# Nanobody variants against the ATP synthase epsilon chain

Target, the ATP synthase epsilon chain from Actinomycetes: MSSLEVTFVTADRTVWTGRARQVVVPAVDGSMGILPQMQPTLAILGDGLVRIICEEEGVRELSVRGGFVSVDSDVVVIGVDDADHDDEVAKESLTGSAI

Starting nanobody: QVQLVETGGGLVQPGGSLRLSCTASGFTSSINSERWVRQAPGKGLEWLSGILVRAGITTYADSVKGRFTISRDNAKNTLYLQMNSLQPDDTAVYFCAAVLPSRIMALDDIDAIDYWGQGTQVTVSS

Predicted starting complex, target first:
């Protein structure tokens, strides 16, 4: 029932948004899980995989190299410095396989 | 009944300005994002701008960046497009569009839009 509204913003202002049950990010201190009703949080991202766990679509992954995550009131905003620059590749990674 | 209703279209001279409004009503679920899209005579759909309702993040197509401003009054459930420095090439039917929370998609994606308004005509002519 509870869910997160997840938004990714790249340096060139490409924006992705959607719903997820959980997000796992590579914070500089280690892997950080984000669940609904989490207290307001801001963290710096290192290098690694952002994982977006959807209810019926499985897990989506995006490789990131630095950035931030902001969580407040179940809105998750992930700003990344570089997610492989190619908008077509990032689009495929975030939306998952075609079906 | 779910509705998106555009207003504010009309005839304007080159260099002029218009503000379009789009009021959403009848939605039982929260709207995730909204967009402005236009269709010029004999052309396909062109995405212009998008906004995230909760996060407030906005994006623009290069063709309108600096001239058009998207904004939203969440209390009135109303989306706006301020259009300045209008040129004849801006002549089109302008649509607002809404996407409910769903799988992850790009804010400039127009292929998977859940709801469309009826459109409002903007004509820029000397």
């Amino acid at each position: 029932m509870s869910s997160l509204e997840v938004t990714f913003v790249t340096a060139d202002r490409t924006v992705w948004t959607g719903r997820a049950r959980q997000v796992v990010v590579p914070a500089v201190d280690g892997s950080m899980g984000i669940l609904p009703q989490m207290q307001p949080t801001l963290a710096i991202l290192g290098d690694g995989l952002v994982r977006i766990i959807c209810e019926e679509e499985g897990v989506r992954e995006l490789s990131v190299r630095g950035g931030f995550v902001s969580v407040d009131s179940d809105v998750v905003v992930i700003g990344v410095d570089d997610a492989d620059h190619d908008d077509e590749v990032a689009k495929e990674s975030l939306t998952g396989s075609a079906i | 009944q779910v509705q998106l209703v555009e207003t504010g279209g009309g005839l304007v001279q080159p260099g002029g300005s218009l503000r379009l409004s789009c009021t959403a009503s009848g939605f039982t679920s929260s709207i995730n994002s909204e967009r402005w899209v236009r269709q010029a005579p004999g052309k396909g759909l062109e995405w212009l701008s998008g906004i995230l309702v909760r996060a407030g993040i906005t994006t623009y197509a290069d063709s309108v960046k600096g001239r058009f401003t998207i904004s939203r009054d969440n209390a009135k459930n109303t989306l706006y497009l301020q259009m300045n420095s209008l040129q004849p090439d801006d002549t089109a039917v302008y649509f607002c569009a809404a996407v409910l929370p769903s799988r992850i998609m790009a804010l400039d994606d127009i292929d998977a839009i859940d709801y469309w308004g009826q459109g409002t005509q903007v004509t820029v002519s000397s």

All structures and outcomes here are computed predictions, and none has been tested by experiment.

## p.Arg54Leu, p.Ala106Ser and p.Leu107Thr

Together, p.Arg54Leu in CDR2 and p.Ala106Ser and p.Leu107Thr in CDR3 (numbered sequentially along the chain) appear highly detrimental to predicted binding. Originally, Arg54 lies against target Glu5 and Val75 and hydrogen-bonds to the target's Ser73 backbone. Ala106 rests on target Trp16, while Leu107 meets target Val15 through both backbone and side chain. The variant has no reliable pose, so the cause is unclear. The starting nanobody remains the parent sequence, which only an improved variant can replace.

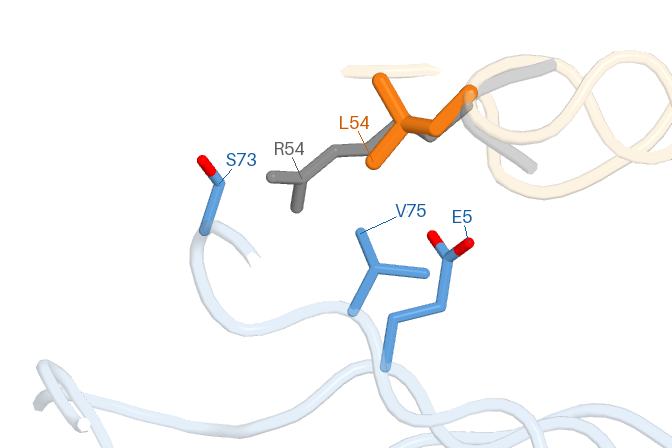
Mutation p.Arg54Leu is overlaid on the parent pose, with the old side chain gray, the new one orange, and target Glu5, Ser73 and Val75 blue. Throughout, dashed lines are the polar contacts of just the one model drawn; a bond that most other predictions lack is treated as absent in the text.

## p.Leu107Ile

Once p.Leu107Ile is introduced, the nanobody is predicted to bind much more tightly. Like leucine, isoleucine packs against target Val15 and shares a backbone hydrogen bond with it. Elsewhere, binder Ile57 gains contact with target Val9, and binder Ile104 loses target Trp16. These shifts hardly explain the gain, though a β-branched residue may favor the extended backbone needed beside a target strand. This variant becomes the parent sequence.

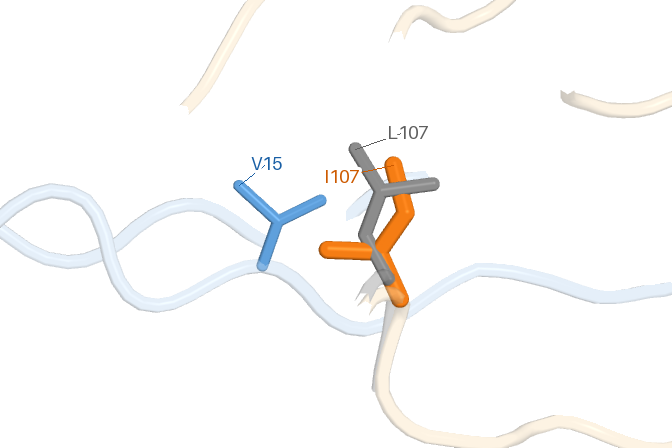
Mutation p.Leu107Ile is shown beside target Val15.

## p.Met105Val

If we introduce p.Met105Val in CDR3, we can expect far looser binding. The backbone hydrogen bond to target Thr17 survives, and the backbone of binder Ile104 gains one to target Arg60. The contacts do not explain the loss.

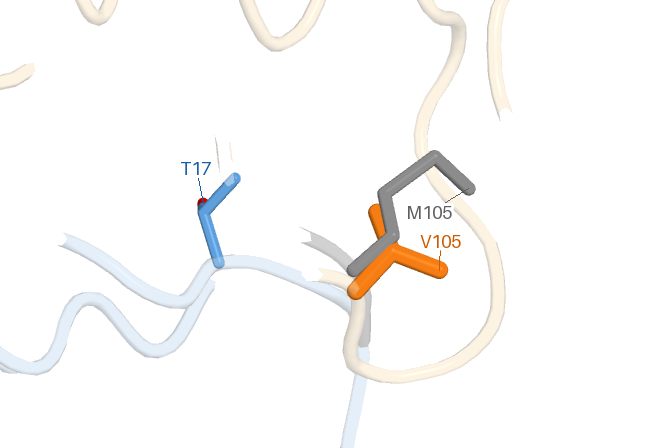
Mutation p.Met105Val is shown beside target Thr17.

## p.Leu52Tyr, p.Ser102Leu and p.Ile104Tyr

What p.Leu52Tyr, p.Ser102Leu and p.Ile104Tyr do together is sharply reduce predicted binding. In the parent sequence, Leu52 of CDR2 touches target Thr17. In CDR3, Ser102 pairs backbones with target Arg19, and Ile104 sits against target Thr17, Gly18 and Ile52. Three larger side chains may crowd this strand, but no dependable pose emerges to confirm it.

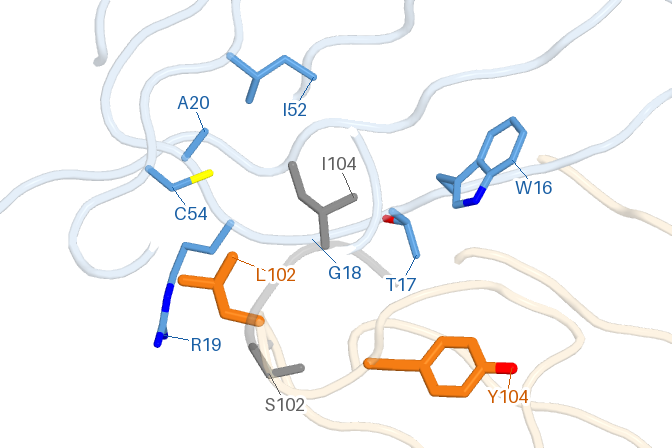
Mutations p.Ile104Tyr and p.Ser102Leu are overlaid on the parent pose near target Thr17, Gly18, Arg19 and Ile52.

## p.Asn32Arg, p.Leu52Tyr and p.Ala55Gly

The combination of p.Asn32Arg, p.Leu52Tyr and p.Ala55Gly appears very harmful to modelled binding. Asn32 in CDR1 normally hydrogen-bonds to target Glu5 and Thr17, while Ala55 in CDR2 only grazes target Glu5, Val75 and Val77. The variant's placement is uncertain. Both variants bearing Tyr52 fare badly, though neither isolates it.

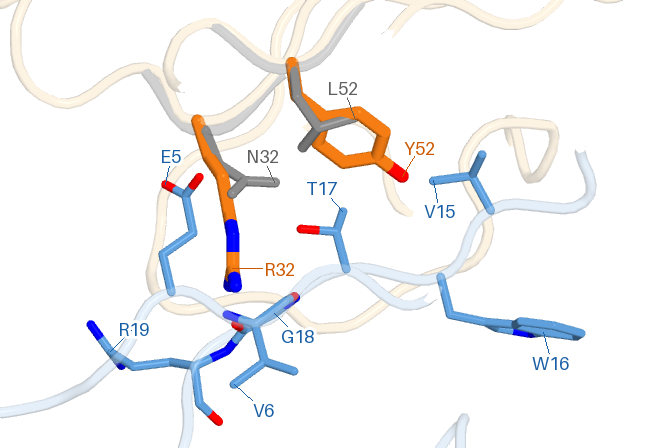
Mutations p.Asn32Arg and p.Leu52Tyr are overlaid on the parent pose near target Glu5 and Thr17.

## p.Arg54Tyr

With p.Arg54Tyr in place, the nanobody becomes a far weaker binder in the prediction, with no convincing pose. A rigid, neutral ring probably cannot reproduce arginine's reach to the target's Ser73 backbone or its positive charge beside target Glu5.

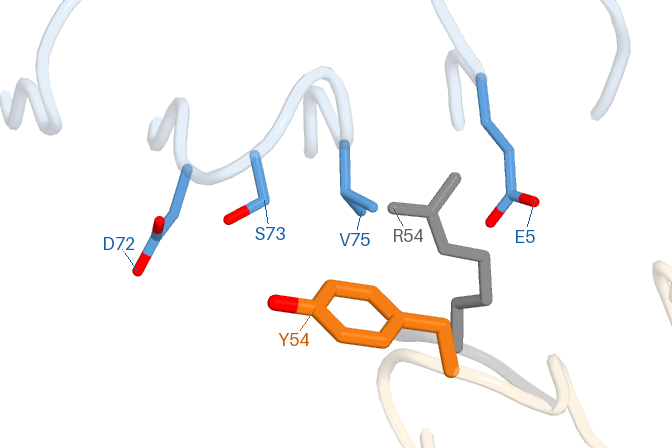
Mutation p.Arg54Tyr is overlaid on the parent pose near target Glu5, Ser73 and Val75.

## p.Arg54Lys, p.Ile57Leu and p.Ala106Leu

If we introduce p.Arg54Lys, p.Ile57Leu and p.Ala106Leu, we see much looser computed binding. Besides replacing Arg54, these mutations reshape the CDR2 side chain resting on target Val9 and Val77, and enlarge a CDR3 residue that skims target Val15 and Trp16. Charge and hydrophobic character are preserved, which suggests that shape matters, but the pose is too uncertain to say where.

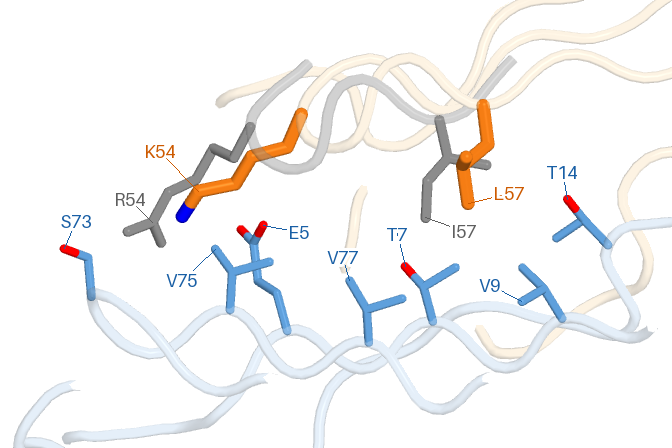
Mutations p.Arg54Lys and p.Ile57Leu are shown with target Glu5, Val9, Val75 and Val77.

## p.Asn32Ser, p.Ile104Phe and p.Met105Val

What p.Asn32Ser, p.Ile104Phe and p.Met105Val do, basically, is reduce predicted binding. Ser32 keeps the hydrogen bond to target Glu5 but loses that to Thr17, and Val105 retains its backbone pairing. Phe104 adds target Val6, Trp16 and Cys54 to isoleucine's contacts. Since p.Met105Val is unfavorable alone, it could mask a benefit from the ring.

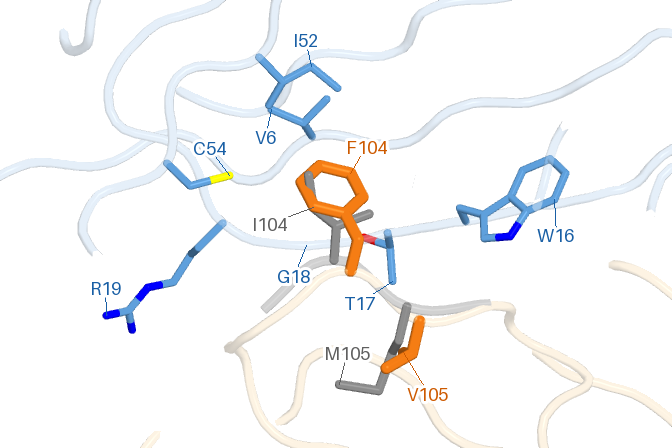
Mutations p.Ile104Phe and p.Met105Val are shown with target Val6, Trp16, Thr17 and Ile52.

## p.Ser102Asp, p.Arg103His and p.Ile107Arg

Jointly, p.Ser102Asp, p.Arg103His and p.Ile107Arg appear strongly detrimental to computed binding, and no trustworthy pose remains. The first two make CDR3 more negative near target Glu57, which Arg103 normally touches. The third puts a charge where isoleucine covers hydrophobic target Val15. Either mismatch could contribute.

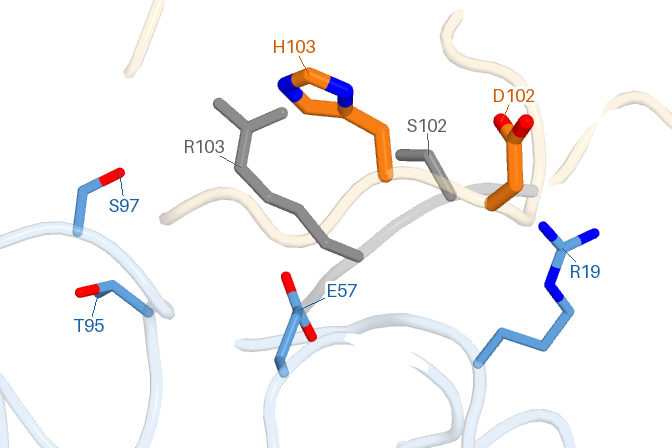
Mutations p.Arg103His and p.Ser102Asp are overlaid on the parent pose near target Arg19 and Glu57.

## p.Leu52Arg

Once p.Leu52Arg is introduced, the nanobody is expected to bind far more weakly. Leucine lies against target Thr17, whereas the variant cannot be placed reliably. A long, charged side chain is probably hard to accommodate against this strand.

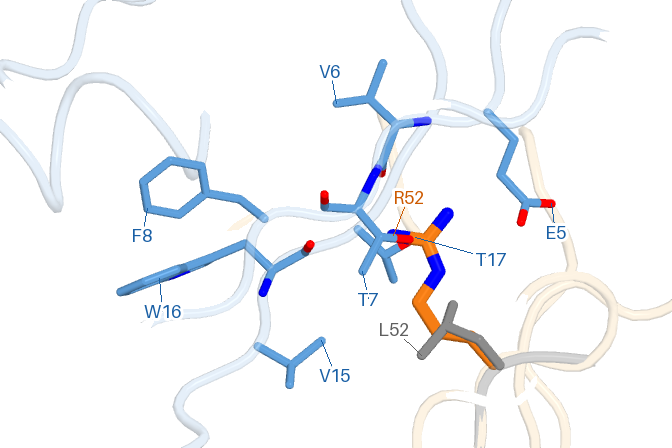
Mutation p.Leu52Arg is overlaid on the parent pose near target Thr7, Val15 and Thr17.

## p.Ile57Asn

If we introduce p.Ile57Asn, the prediction is much looser binding, with the pose left in doubt. Isoleucine covers target Val9 and Val77. A polar amide there would presumably give up water without finding hydrogen-bond partners among those side chains.

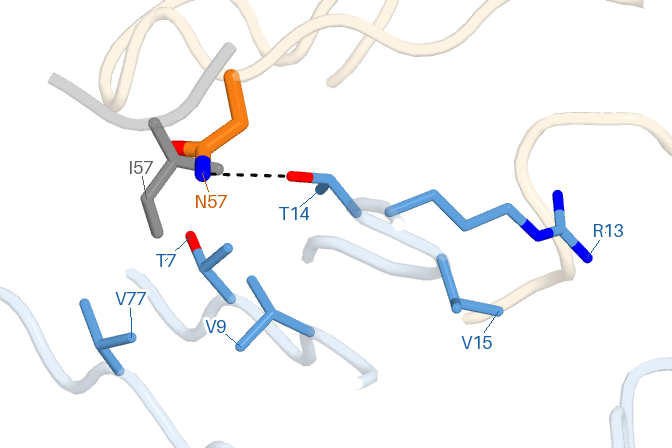
Mutation p.Ile57Asn is shown with target Val9, Val15 and Val77.

## p.Pro101Glu

What p.Pro101Glu does is greatly reduce modelled binding. Pro101 only brushes target Arg19, and although glutamate could in principle pair with that arginine, no credible pose results. Proline may matter chiefly by restraining the shape of CDR3.

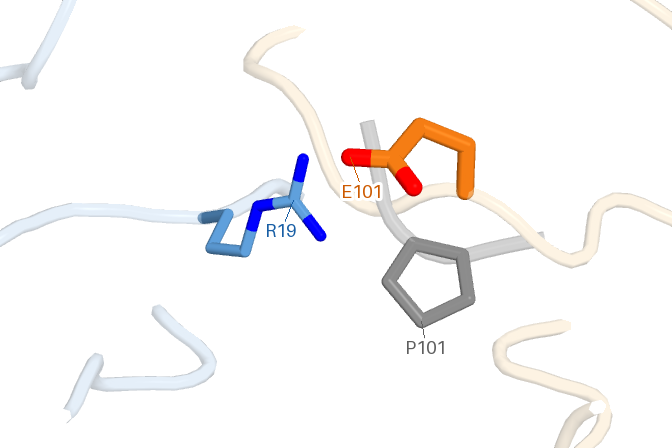
Mutation p.Pro101Glu is overlaid on the parent pose beside target Arg19.

## p.Ala106Ser

Alone, p.Ala106Ser appears inconsequential for predicted binding. Both residues make only glancing contact with target Val15 and Trp16, which may be why a hydroxyl is tolerated. The first variant's loss therefore more likely stems from its other mutations. The parent sequence keeps alanine.

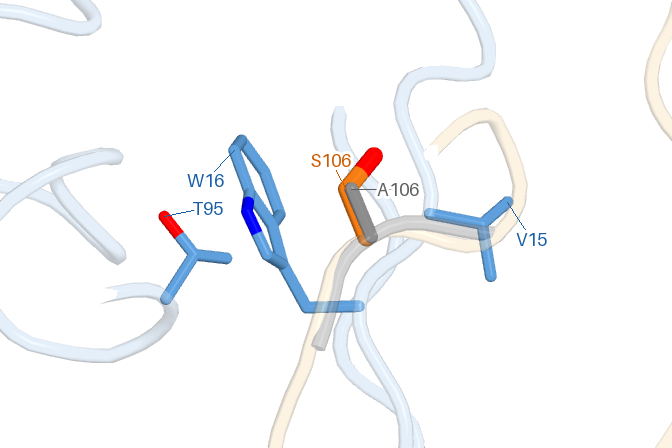
Mutation p.Ala106Ser is shown with target Val15 and Trp16.

## p.Arg103Thr

Once p.Arg103Thr is introduced, the modelled nanobody binds about as tightly as before. Threonine still touches target Glu57, so a positive charge seems dispensable here. The parent sequence keeps arginine.

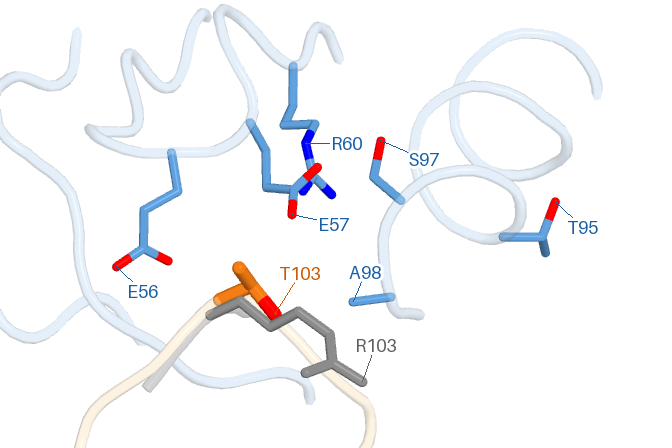
Mutation p.Arg103Thr is shown with target Glu56, Glu57 and Arg60.

## p.Arg54Lys

If we introduce p.Arg54Lys alone, we see far looser predicted binding and no secure pose. Charge near target Glu5 is apparently insufficient. Arginine's flat guanidinium group, with several hydrogen-bond donors, may be needed to engage the target's Ser73 backbone while lying beside that glutamate.

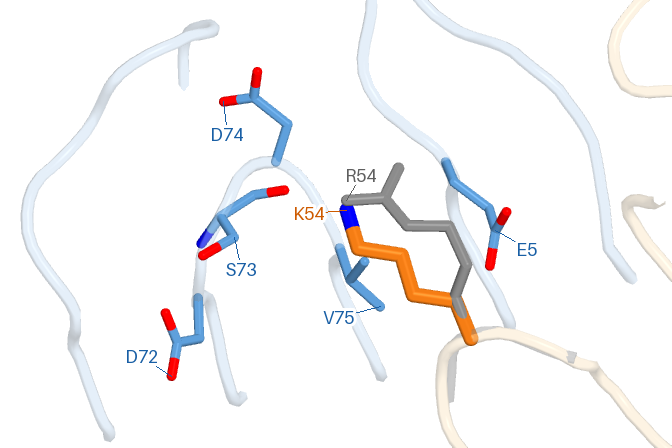
Mutation p.Arg54Lys is overlaid on the parent pose near target Glu5, Ser73 and Val75.

## p.Ile104His

What p.Ile104His does is cut expected binding severely, leaving the pose unresolved. Isoleucine offers a nonpolar surface to target Thr17, Gly18 and Ile52, and histidine may be too polar to take its place.

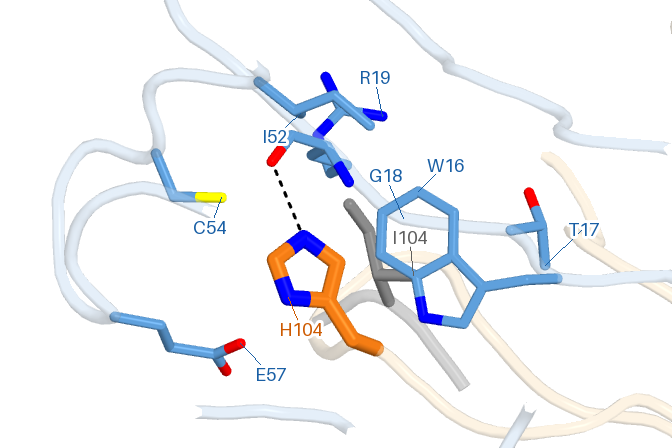
Mutation p.Ile104His is shown with target Thr17, Gly18 and Ile52.

## p.Asn32Arg, p.Thr58Pro and p.Ile104Thr

Together, p.Asn32Arg, p.Thr58Pro and p.Ile104Thr appear highly damaging to predicted binding. The backbone of Thr58 in CDR2 hydrogen-bonds to target Arg13, an arrangement proline could distort. The other mutations replace a hydrogen-bond partner of target Glu5 and Thr17 and shrink the hydrophobic side chain facing target Ile52. No reliable pose is available, and these effects cannot be separated.

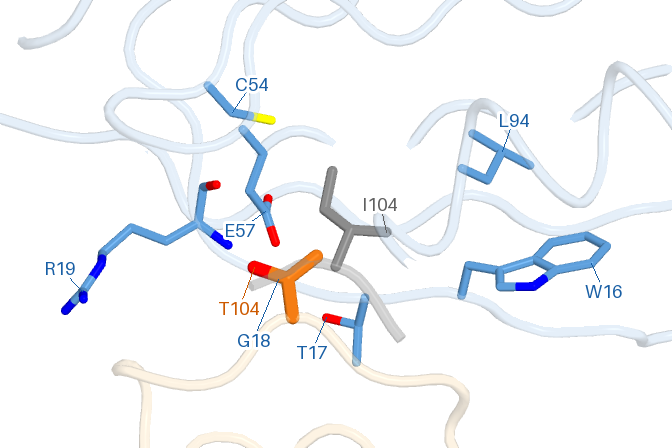
Mutation p.Ile104Thr is overlaid on the parent pose near target Trp16, Thr17 and Gly18.

## p.Leu52Val, p.Ser102Lys and p.Ile104Phe

Once p.Leu52Val, p.Ser102Lys and p.Ile104Phe are introduced, the nanobody becomes a tighter binder in the prediction. Val52 still touches target Thr17, and Lys102 preserves the backbone bond with target Arg19. Phe104 gives up target Gly18 but adds Val6, Phe8, Trp16 and Arg60, while binder Arg103 gains a salt bridge to target Glu57. Broader aromatic packing is a plausible cause, although no mutation is isolated. All three enter the parent sequence.

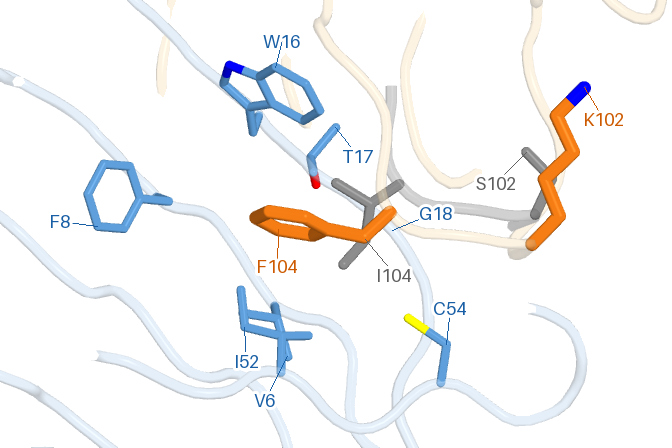
Mutations p.Ile104Phe and p.Ser102Lys are shown with target Val6, Phe8, Trp16 and Ile52.

## p.Ser33Ile, p.Thr58Asn and p.Phe104Ile

If we introduce p.Ser33Ile, p.Thr58Asn and p.Phe104Ile, we can expect much looser binding. Position 33 in CDR1 loses its faint contact with target Thr17, and position 58 its bond to target Arg13. Ile104 trades target Phe8 for Gly18 and Arg19. Binder Asn32, Ile57 and Thr59 also lose contacts with target Thr17, Val77 and Arg13, respectively, suggesting a disturbance across the interface. The variant is not kept.

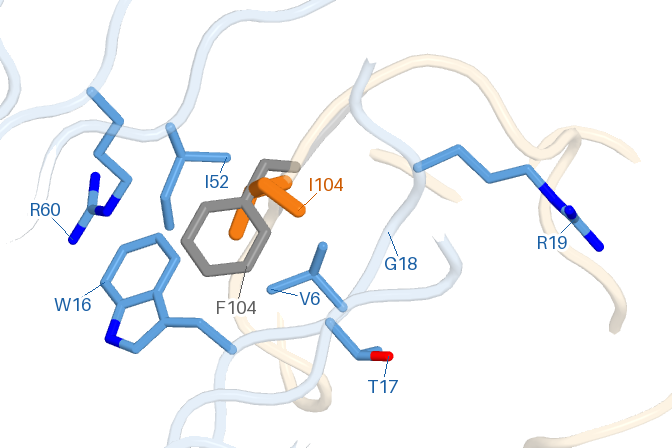
Mutation p.Phe104Ile is shown with target Val6, Trp16, Ile52 and Arg60.

## The resulting nanobody

The best variant carries p.Leu52Val, p.Ser102Lys, p.Ile104Phe and p.Leu107Ile. Its predicted binding is far better than that of the starting nanobody, and its interface is modelled with moderate confidence.

Final sequence: QVQLVETGGGLVQPGGSLRLSCTASGFTSSINSERWVRQAPGKGLEWLSGIVVRAGITTYADSVKGRFTISRDNAKNTLYLQMNSLQPDDTAVYFCAAVLPKRFMAIDDIDAIDYWGQGTQVTVSS

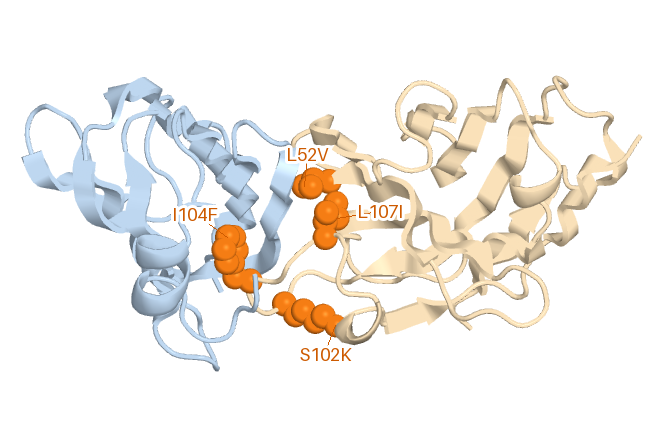
The final complex is shown with the target pale blue, the binder pale orange, and side chains that differ from the start as orange spheres.

## What this target wants from a binder

The predictions favor a CDR3 that runs along the target's strand, with binder positions 102, 105 and 107 making backbone hydrogen bonds to target Arg19, Thr17 and Val15. Side chains still matter here: isoleucine is preferred to leucine at 107, yet methionine to valine at 105, so β-branching is no general rule. Binder position 104 suits a hydrophobic residue, with phenylalanine reaching target Val6, Phe8 and Trp16 in the best combination.

In CDR2, they favor arginine at 54 beside target Glu5 and Ser73, an aliphatic residue at 52, and isoleucine at 57 against target Val77. The best variant also retains hydrogen bonds from binder Asn32 to target Thr17, and from binder Thr58 and Thr59 to target Arg13.

The binder tolerates threonine at 103 and serine at 106. The predictions argue against lysine or tyrosine at 54, arginine at 52, asparagine at 57, histidine at 104, and glutamate in place of Pro101.